# Designing a nanobody against a tail fiber assembly protein

The target is a tail fiber assembly protein from Enterobacteriaceae, and the binder is a 121-residue nanobody.

Target sequence: MVNIKNFTPGNPKTPEQLELANKHRVLFLFSEDGQEWYEAQKQFAADTIKFSYDSDGVIRSISRDVSALWPVNMSVAEVADTTANREWISAAAGGLMVRTL

Starting nanobody: QVQLVESGGGLVQAGGSLRLSCAASGFTYGIPYMYWYRQAPGKEREWVAAISPYGGNPRYADSVKGRFTISRDNAKNTVYLQMNSLKPEDTAVYYCNVREPSLTGIQEQYWGQGTQVTVSA

The site combines helices and loops, chiefly around target residues 16–28, 36–42 and 65–72. Numbering runs sequentially along each chain, not by an antibody scheme. All structures and outcomes here are model predictions rather than experimental results. Each mutant is built on, and compared with, the best design so far, called the template.

## 1. I31→F/P32→A/P101→I

Predicted binding by the I31→F/P32→A/P101→I mutant trails far behind that of the template. In the starting design, CDR1 residues I31 and P32 only graze target H24 and Y38, while P101 in CDR3 rests on target W70. The mutant cannot be placed reliably, so the cause is unclear.

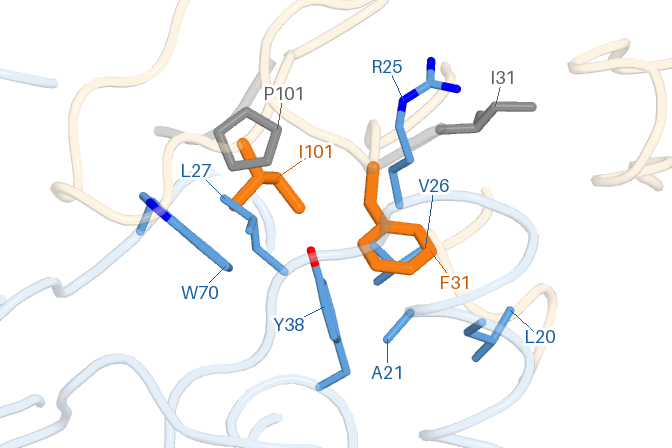
P101→I and I31→F are overlaid on the template's pose near target R25, Y38 and W70, with old side chains gray, new ones orange and target residues blue. Here and below, any dashes link polar atoms that lie close in one sampled model; some don't hold up in repeat predictions, and the text doesn't count them.

## 2. Y35→F/P53→S/L103→A

The Y35→F/P53→S/L103→A mutant is predicted to bind less avidly than the template. It removes a CDR1 hydroxyl at target S67, where Y35 hydrogen-bonds, and trims side chains that lie against target Y38 (P53, CDR2) and target P9 and L27 (L103, CDR3). Any of these could matter, and no dependable pose emerges.

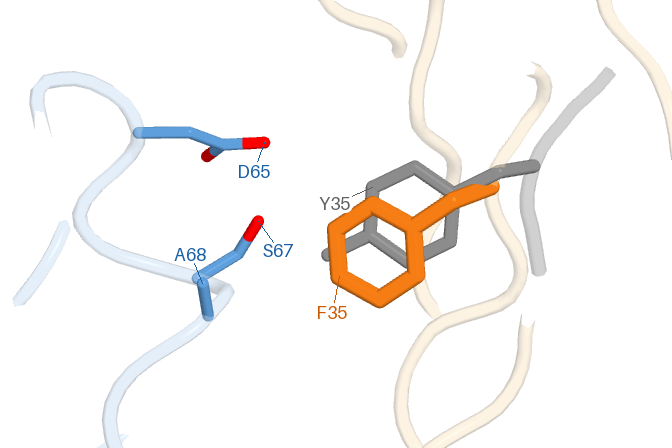
Y35→F is shown beside target D65, S67 and A68.

## 3. P32→R/R59→S/S102→Y

P32→R/R59→S/S102→Y is expected to lower affinity sharply. In the template, R59 of CDR2 forms a salt bridge with target D65 and a hydrogen bond to target S67, and the backbone of S102 bonds to target W70. Serine cannot replace that charge, but with two bulky additions and an uncertain pose, blame cannot be assigned.

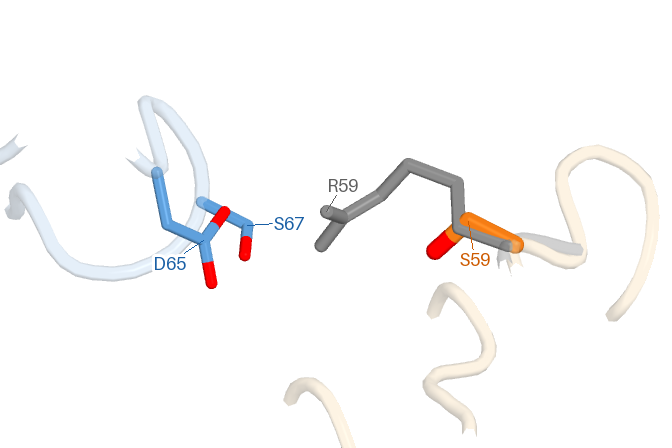
R59→S is overlaid on the template's pose near target D65 and S67.

## 4. Y35→P

Y35→P, placed in the template, shifts predicted binding favorably. Proline gives up the hydrogen bonds to target S67 and makes no steady contact itself. The pose moves: binder Y33 leaves target Y38 for A68, and binder R59 packs against target D65. Removing the large ring may let the nanobody settle better, outweighing the lost bonds. This mutant becomes the template.

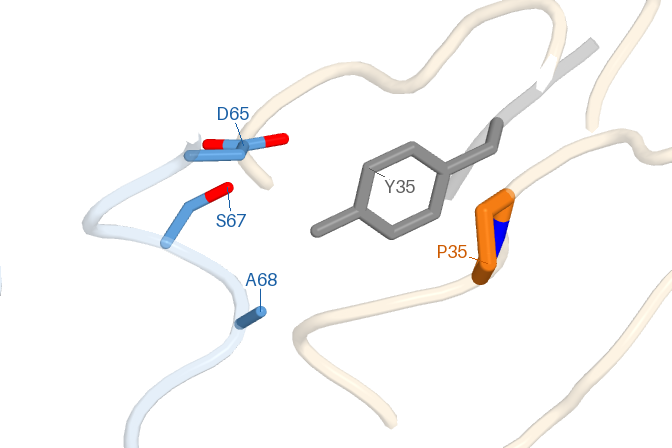
Y35→P is shown near target D65, S67 and A68.

## 5. Y33→S/G55→K

Modelled against the target, Y33→S/G55→K gives a gain in affinity. Y33 lay on target S67 and A68; the smaller serine hydrogen-bonds to S67. In CDR2, K55 adds a salt bridge to target E39 where glycine had no steady contact. Binder P32, S52 and P53 also gain packing on target W70, Y38 and V26, respectively, suggesting a closer fit. The two mutations share the credit, and both are carried forward.

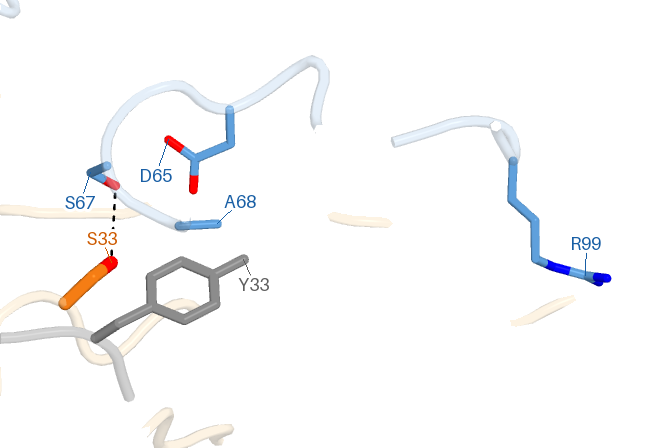
Y33→S is shown with target D65, S67 and A68.

## 6. P32→I/S33→Y

The predicted effect of P32→I/S33→Y on binding is a reduction. Like proline, I32 touches target Y38 and W70, while Y33 trades serine's bond to target S67 for one to D65. CDR2 loses packing on target V26, Y38 and E39, so the added CDR1 bulk may hold the neighboring loop away.

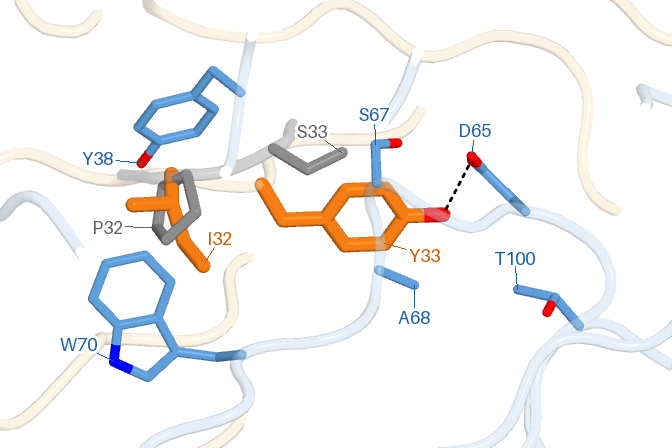
S33→Y and P32→I are shown among target Y38, D65, S67 and W70.

## 7. G30→S/P53→I

Predicted binding by the G30→S/P53→I mutant resembles that of the template. In CDR1, S30 keeps hydrogen bonds to the backbone of target H24 and R25, and adds contact with V26. I53 covers target V26 and Y38, as proline does. The main contacts survive, but the template stays unchanged.

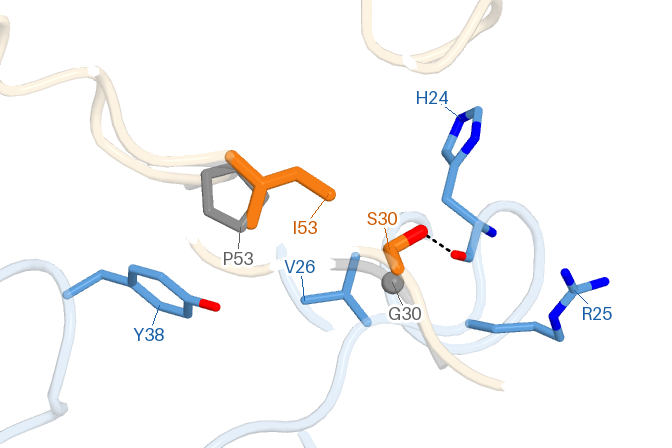
G30→S and P53→I are shown beside target H24, R25, V26 and Y38.

## 8. P32→I/P35→Y

The P32→I/P35→Y mutant is expected to bind far less avidly than the template. I32 keeps proline's partners, and Y35 hydrogen-bonds to target D65, S67 and A68, where P35 only brushed D65. However, binder S33 loses its packing on target S67, and the bridge from binder K55 to target E39 breaks. Extra hydrogen bonds apparently cannot pay for a disturbed fit.

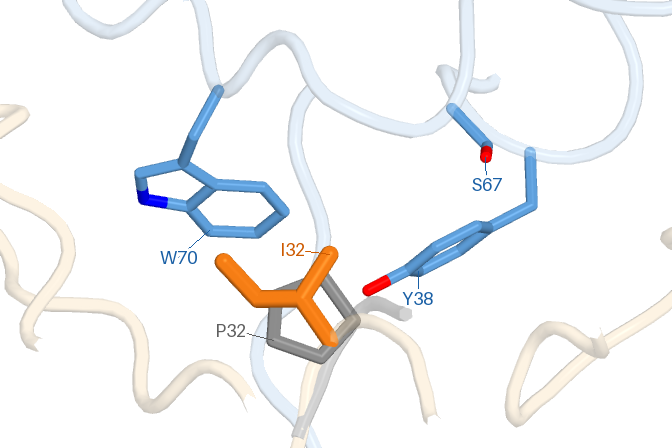
P32→I is shown with target Y38, S67 and W70.

## 9. S33→D/R59→I

S33→D/R59→I is expected to lower affinity greatly. Both positions lose their hydrogen bonds to target S67, and the salt bridges to target D65 and E39 disappear. Adding a negative charge and removing a positive one near acidic D65 is a plausible cause.

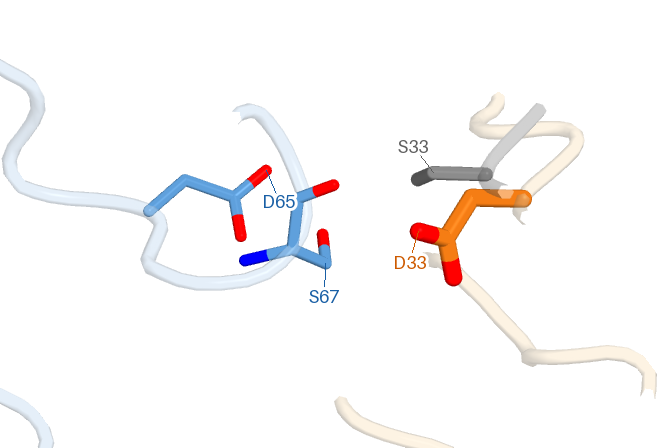
S33→D is shown near target D65 and S67.

## 10. P32→Y/P53→T

In the template, P32→Y/P53→T shifts predicted binding very unfavorably. Y32 adds target A68 to proline's partners, but binder S33 loses its hold on target S67. The more polar T53 gives up the packing on target V26 and Y38. Crowding at one position and an uncovered hydrophobic patch at the other may both contribute.

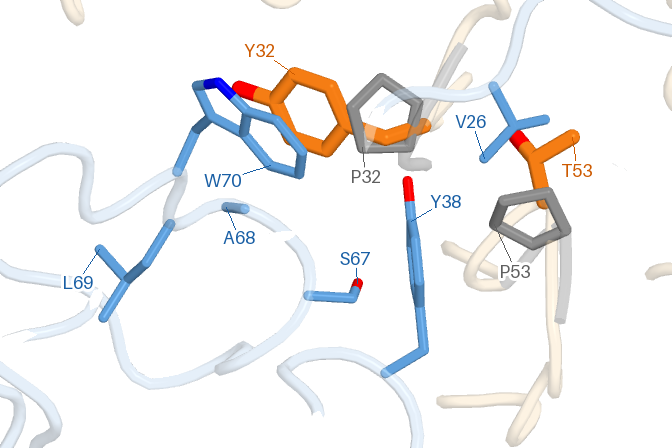
P32→Y and P53→T are shown among target V26, Y38, A68 and W70.

## 11. G30→K

Modelled against the target, G30→K gives a large loss in affinity. Lysine leans on target H24 and keeps the backbone bond there, but loses the one to R25. Binder P32, S33 and S52 also lose packing. A long, positive side chain probably fits poorly where two backbones meet beside an arginine.

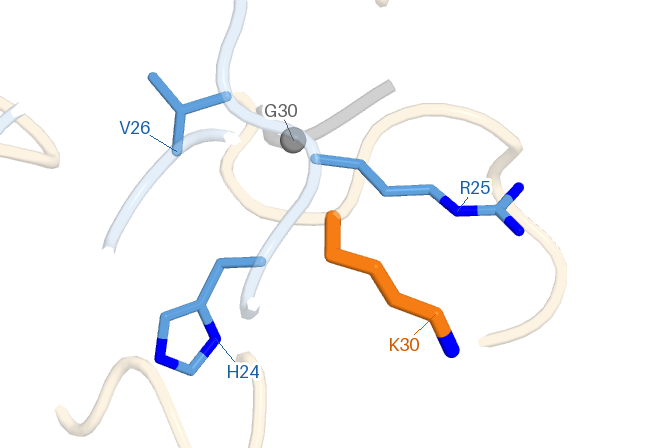
G30→K is shown beside target H24, R25 and V26.

## 12. P53→I/K55→G/P101→A

The predicted effect of P53→I/K55→G/P101→A on binding is an improvement. I53 retains target V26 and Y38, and A101 retains target W70. G55 exchanges the salt bridge to target E39 for a backbone hydrogen bond to target K42, so that bridge is evidently dispensable. The contacts do not reveal which mutation helps, and all three enter the template.

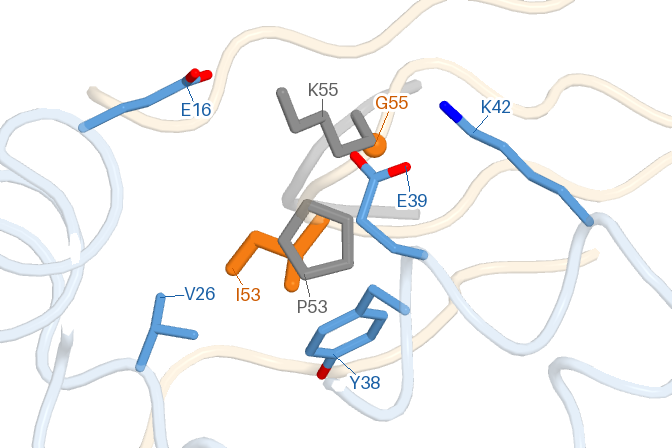
P53→I and K55→G are shown near target V26, Y38, E39 and K42.

## 13. S33→Y/G55→K/A101→P

Predicted binding by the S33→Y/G55→K/A101→P mutant falls well short of the template's. P101 touches target W70, as alanine does. K55 regains target E39 but sits near the like charge of target K42. Y33 bonds to target D65 instead of S67, and framework residue W47 of the binder loses D65, perhaps displaced by the tyrosine.

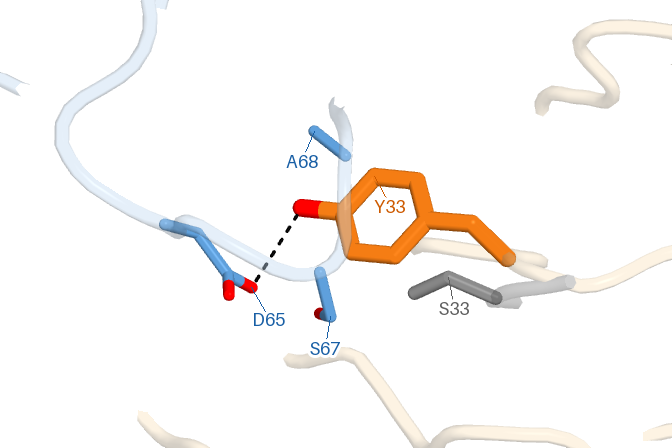
S33→Y is shown with target D65, S67 and A68.

## 14. P32→I

The P32→I mutant is predicted to bind less avidly than the template. Isoleucine keeps target W70 but loses Y38, and the backbone bonds from binder T28 to target R25 and from binder G30 to target H24 break. This single mutation suggests that proline's rigid ring holds CDR1 in a suitable shape.

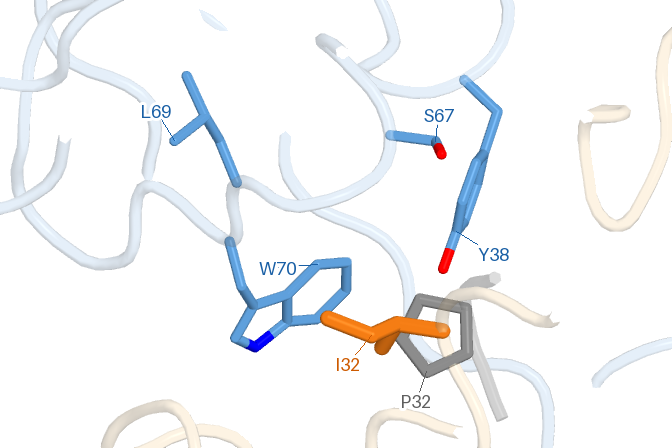
P32→I is shown among target Y38, S67, L69 and W70.

## 15. S33→Y/P35→Y

S33→Y/P35→Y is expected to lower affinity substantially. The tyrosines recover much of their starting arrangement, with Y33 on target Y38, Q41 and S67, and Y35 bonded to S67. In exchange, binder P32 loses target W70 and binder W47 loses target D65. The two rings seem to obstruct the fit that smaller residues allow.

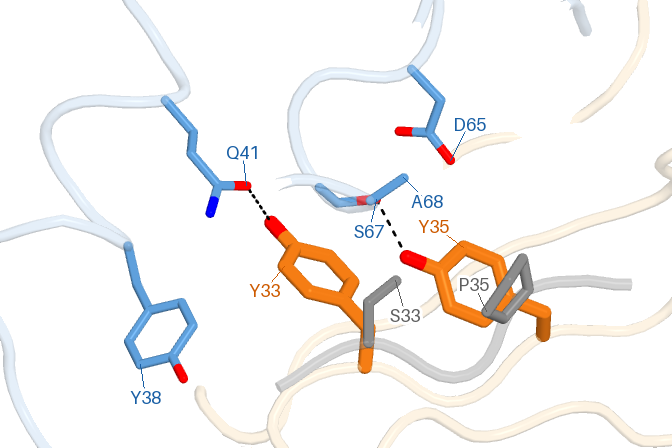
S33→Y and P35→Y are shown near target Y38, Q41, D65 and S67.

## 16. P32→I/S33→Y/G55→K

Introduced into the template, P32→I/S33→Y/G55→K shifts predicted binding strongly for the worse. I32 keeps proline's partners, and K55 bridges to target E16 and E39, though close to positive target K42. Y33 again switches its bond from target S67 to D65, while binder W47 loses D65 and binder S52 loses its bond to target Q41. The new salt bridges evidently do not compensate.

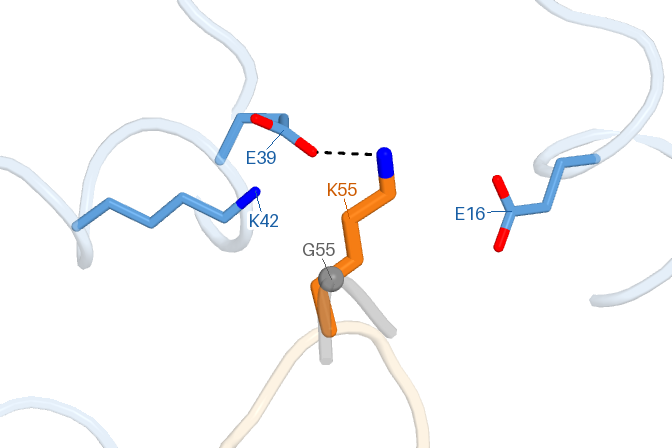
G55→K is shown with target E16, E39 and K42.

## 17. G30→S/R99→M/L103→G

Modelled against the target, G30→S/R99→M/L103→G gives a loss in affinity. S30 bonds to the backbone of target R25 but no longer to H24. Binder position 99, in CDR3, makes only glancing contact, whether arginine or methionine. G103 gives up leucine's packing on target P9 and L27, and binder Y29 also leaves L27. Exposing this hydrophobic patch may explain the result.

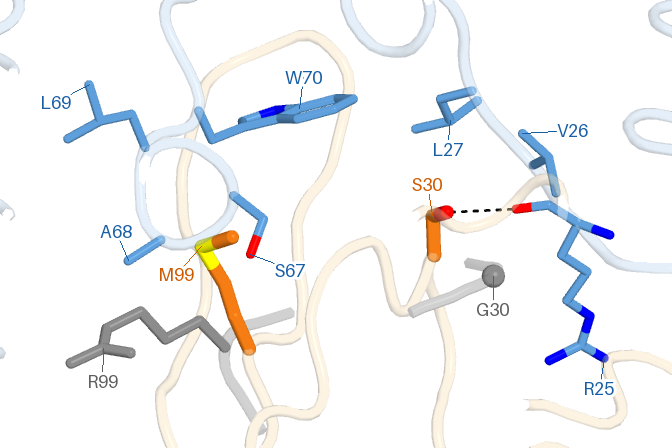
G30→S and R99→M are shown near target R25, L27, A68 and W70.

## 18. I53→F/S102→G/E108→R

The predicted effect of I53→F/S102→G/E108→R on binding is a reduction. In CDR3, G102 preserves the backbone bond to target W70, and position 108 has no steady contact before or after. F53 reaches beyond target V26 and Y38 to H24, while binder S52 and N74 lose their packing on target Y38 and H24, respectively. The ring may be too large, although it is not tested alone.

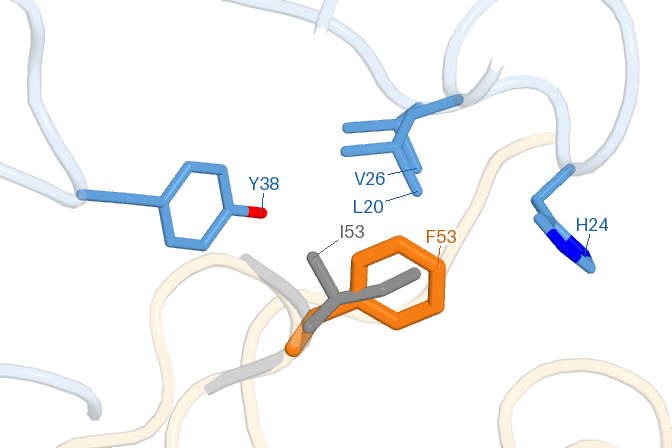
I53→F is shown among target L20, H24, V26 and Y38.

## What this target asks of a binder

The best design is mutant 12, which differs from the start by Y33→S/Y35→P/P53→I/P101→A. It is predicted to bind far better, with a confidently modelled interface.

Final nanobody: QVQLVESGGGLVQAGGSLRLSCAASGFTYGIPSMPWYRQAPGKEREWVAAISIYGGNPRYADSVKGRFTISRDNAKNTVYLQMNSLKPEDTAVYYCNVREASLTGIQEQYWGQGTQVTVSA

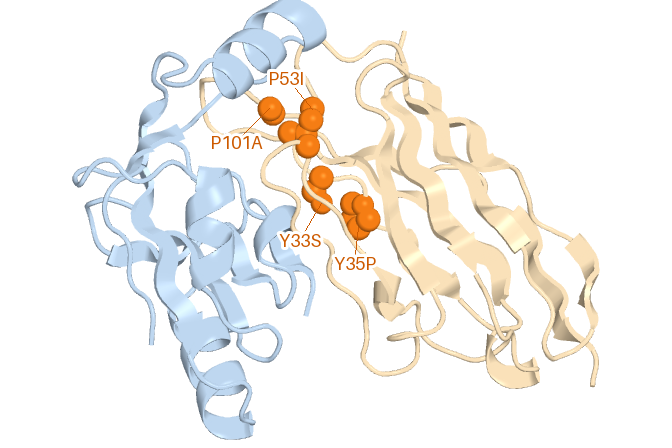
The final complex is shown with the target pale blue, the binder pale orange and the side chains that differ from the start as orange spheres.

In CDR1, the predictions favor compact residues: G30 against the backbone of target H24 and R25, P32 on target Y38 and W70, S33 bonded to target S67, and proline at 35. Beside these, binder R59 supplies a positive charge for target D65, which binder W47 also contacts.

Hydrophobic patches appear to suit nonpolar side chains of matching size. Binder I53 covers target V26 and Y38, and binder Y29 and L103 cover target L27. Binder Y54, never varied, spreads over target L20, F28 and Y38. Target W70 is held by binder A101, Q107 and the backbone of S102.

Single mutations argue against lysine at binder position 30, isoleucine at 32 and tyrosine at 35. Combined mutations suggest, less firmly, avoiding tyrosine or aspartate at 33, polar or aromatic residues at 53, and the removal of R59 or L103. Overall, the predictions favor a close fit over extra hydrogen bonds or salt bridges gained through larger side chains.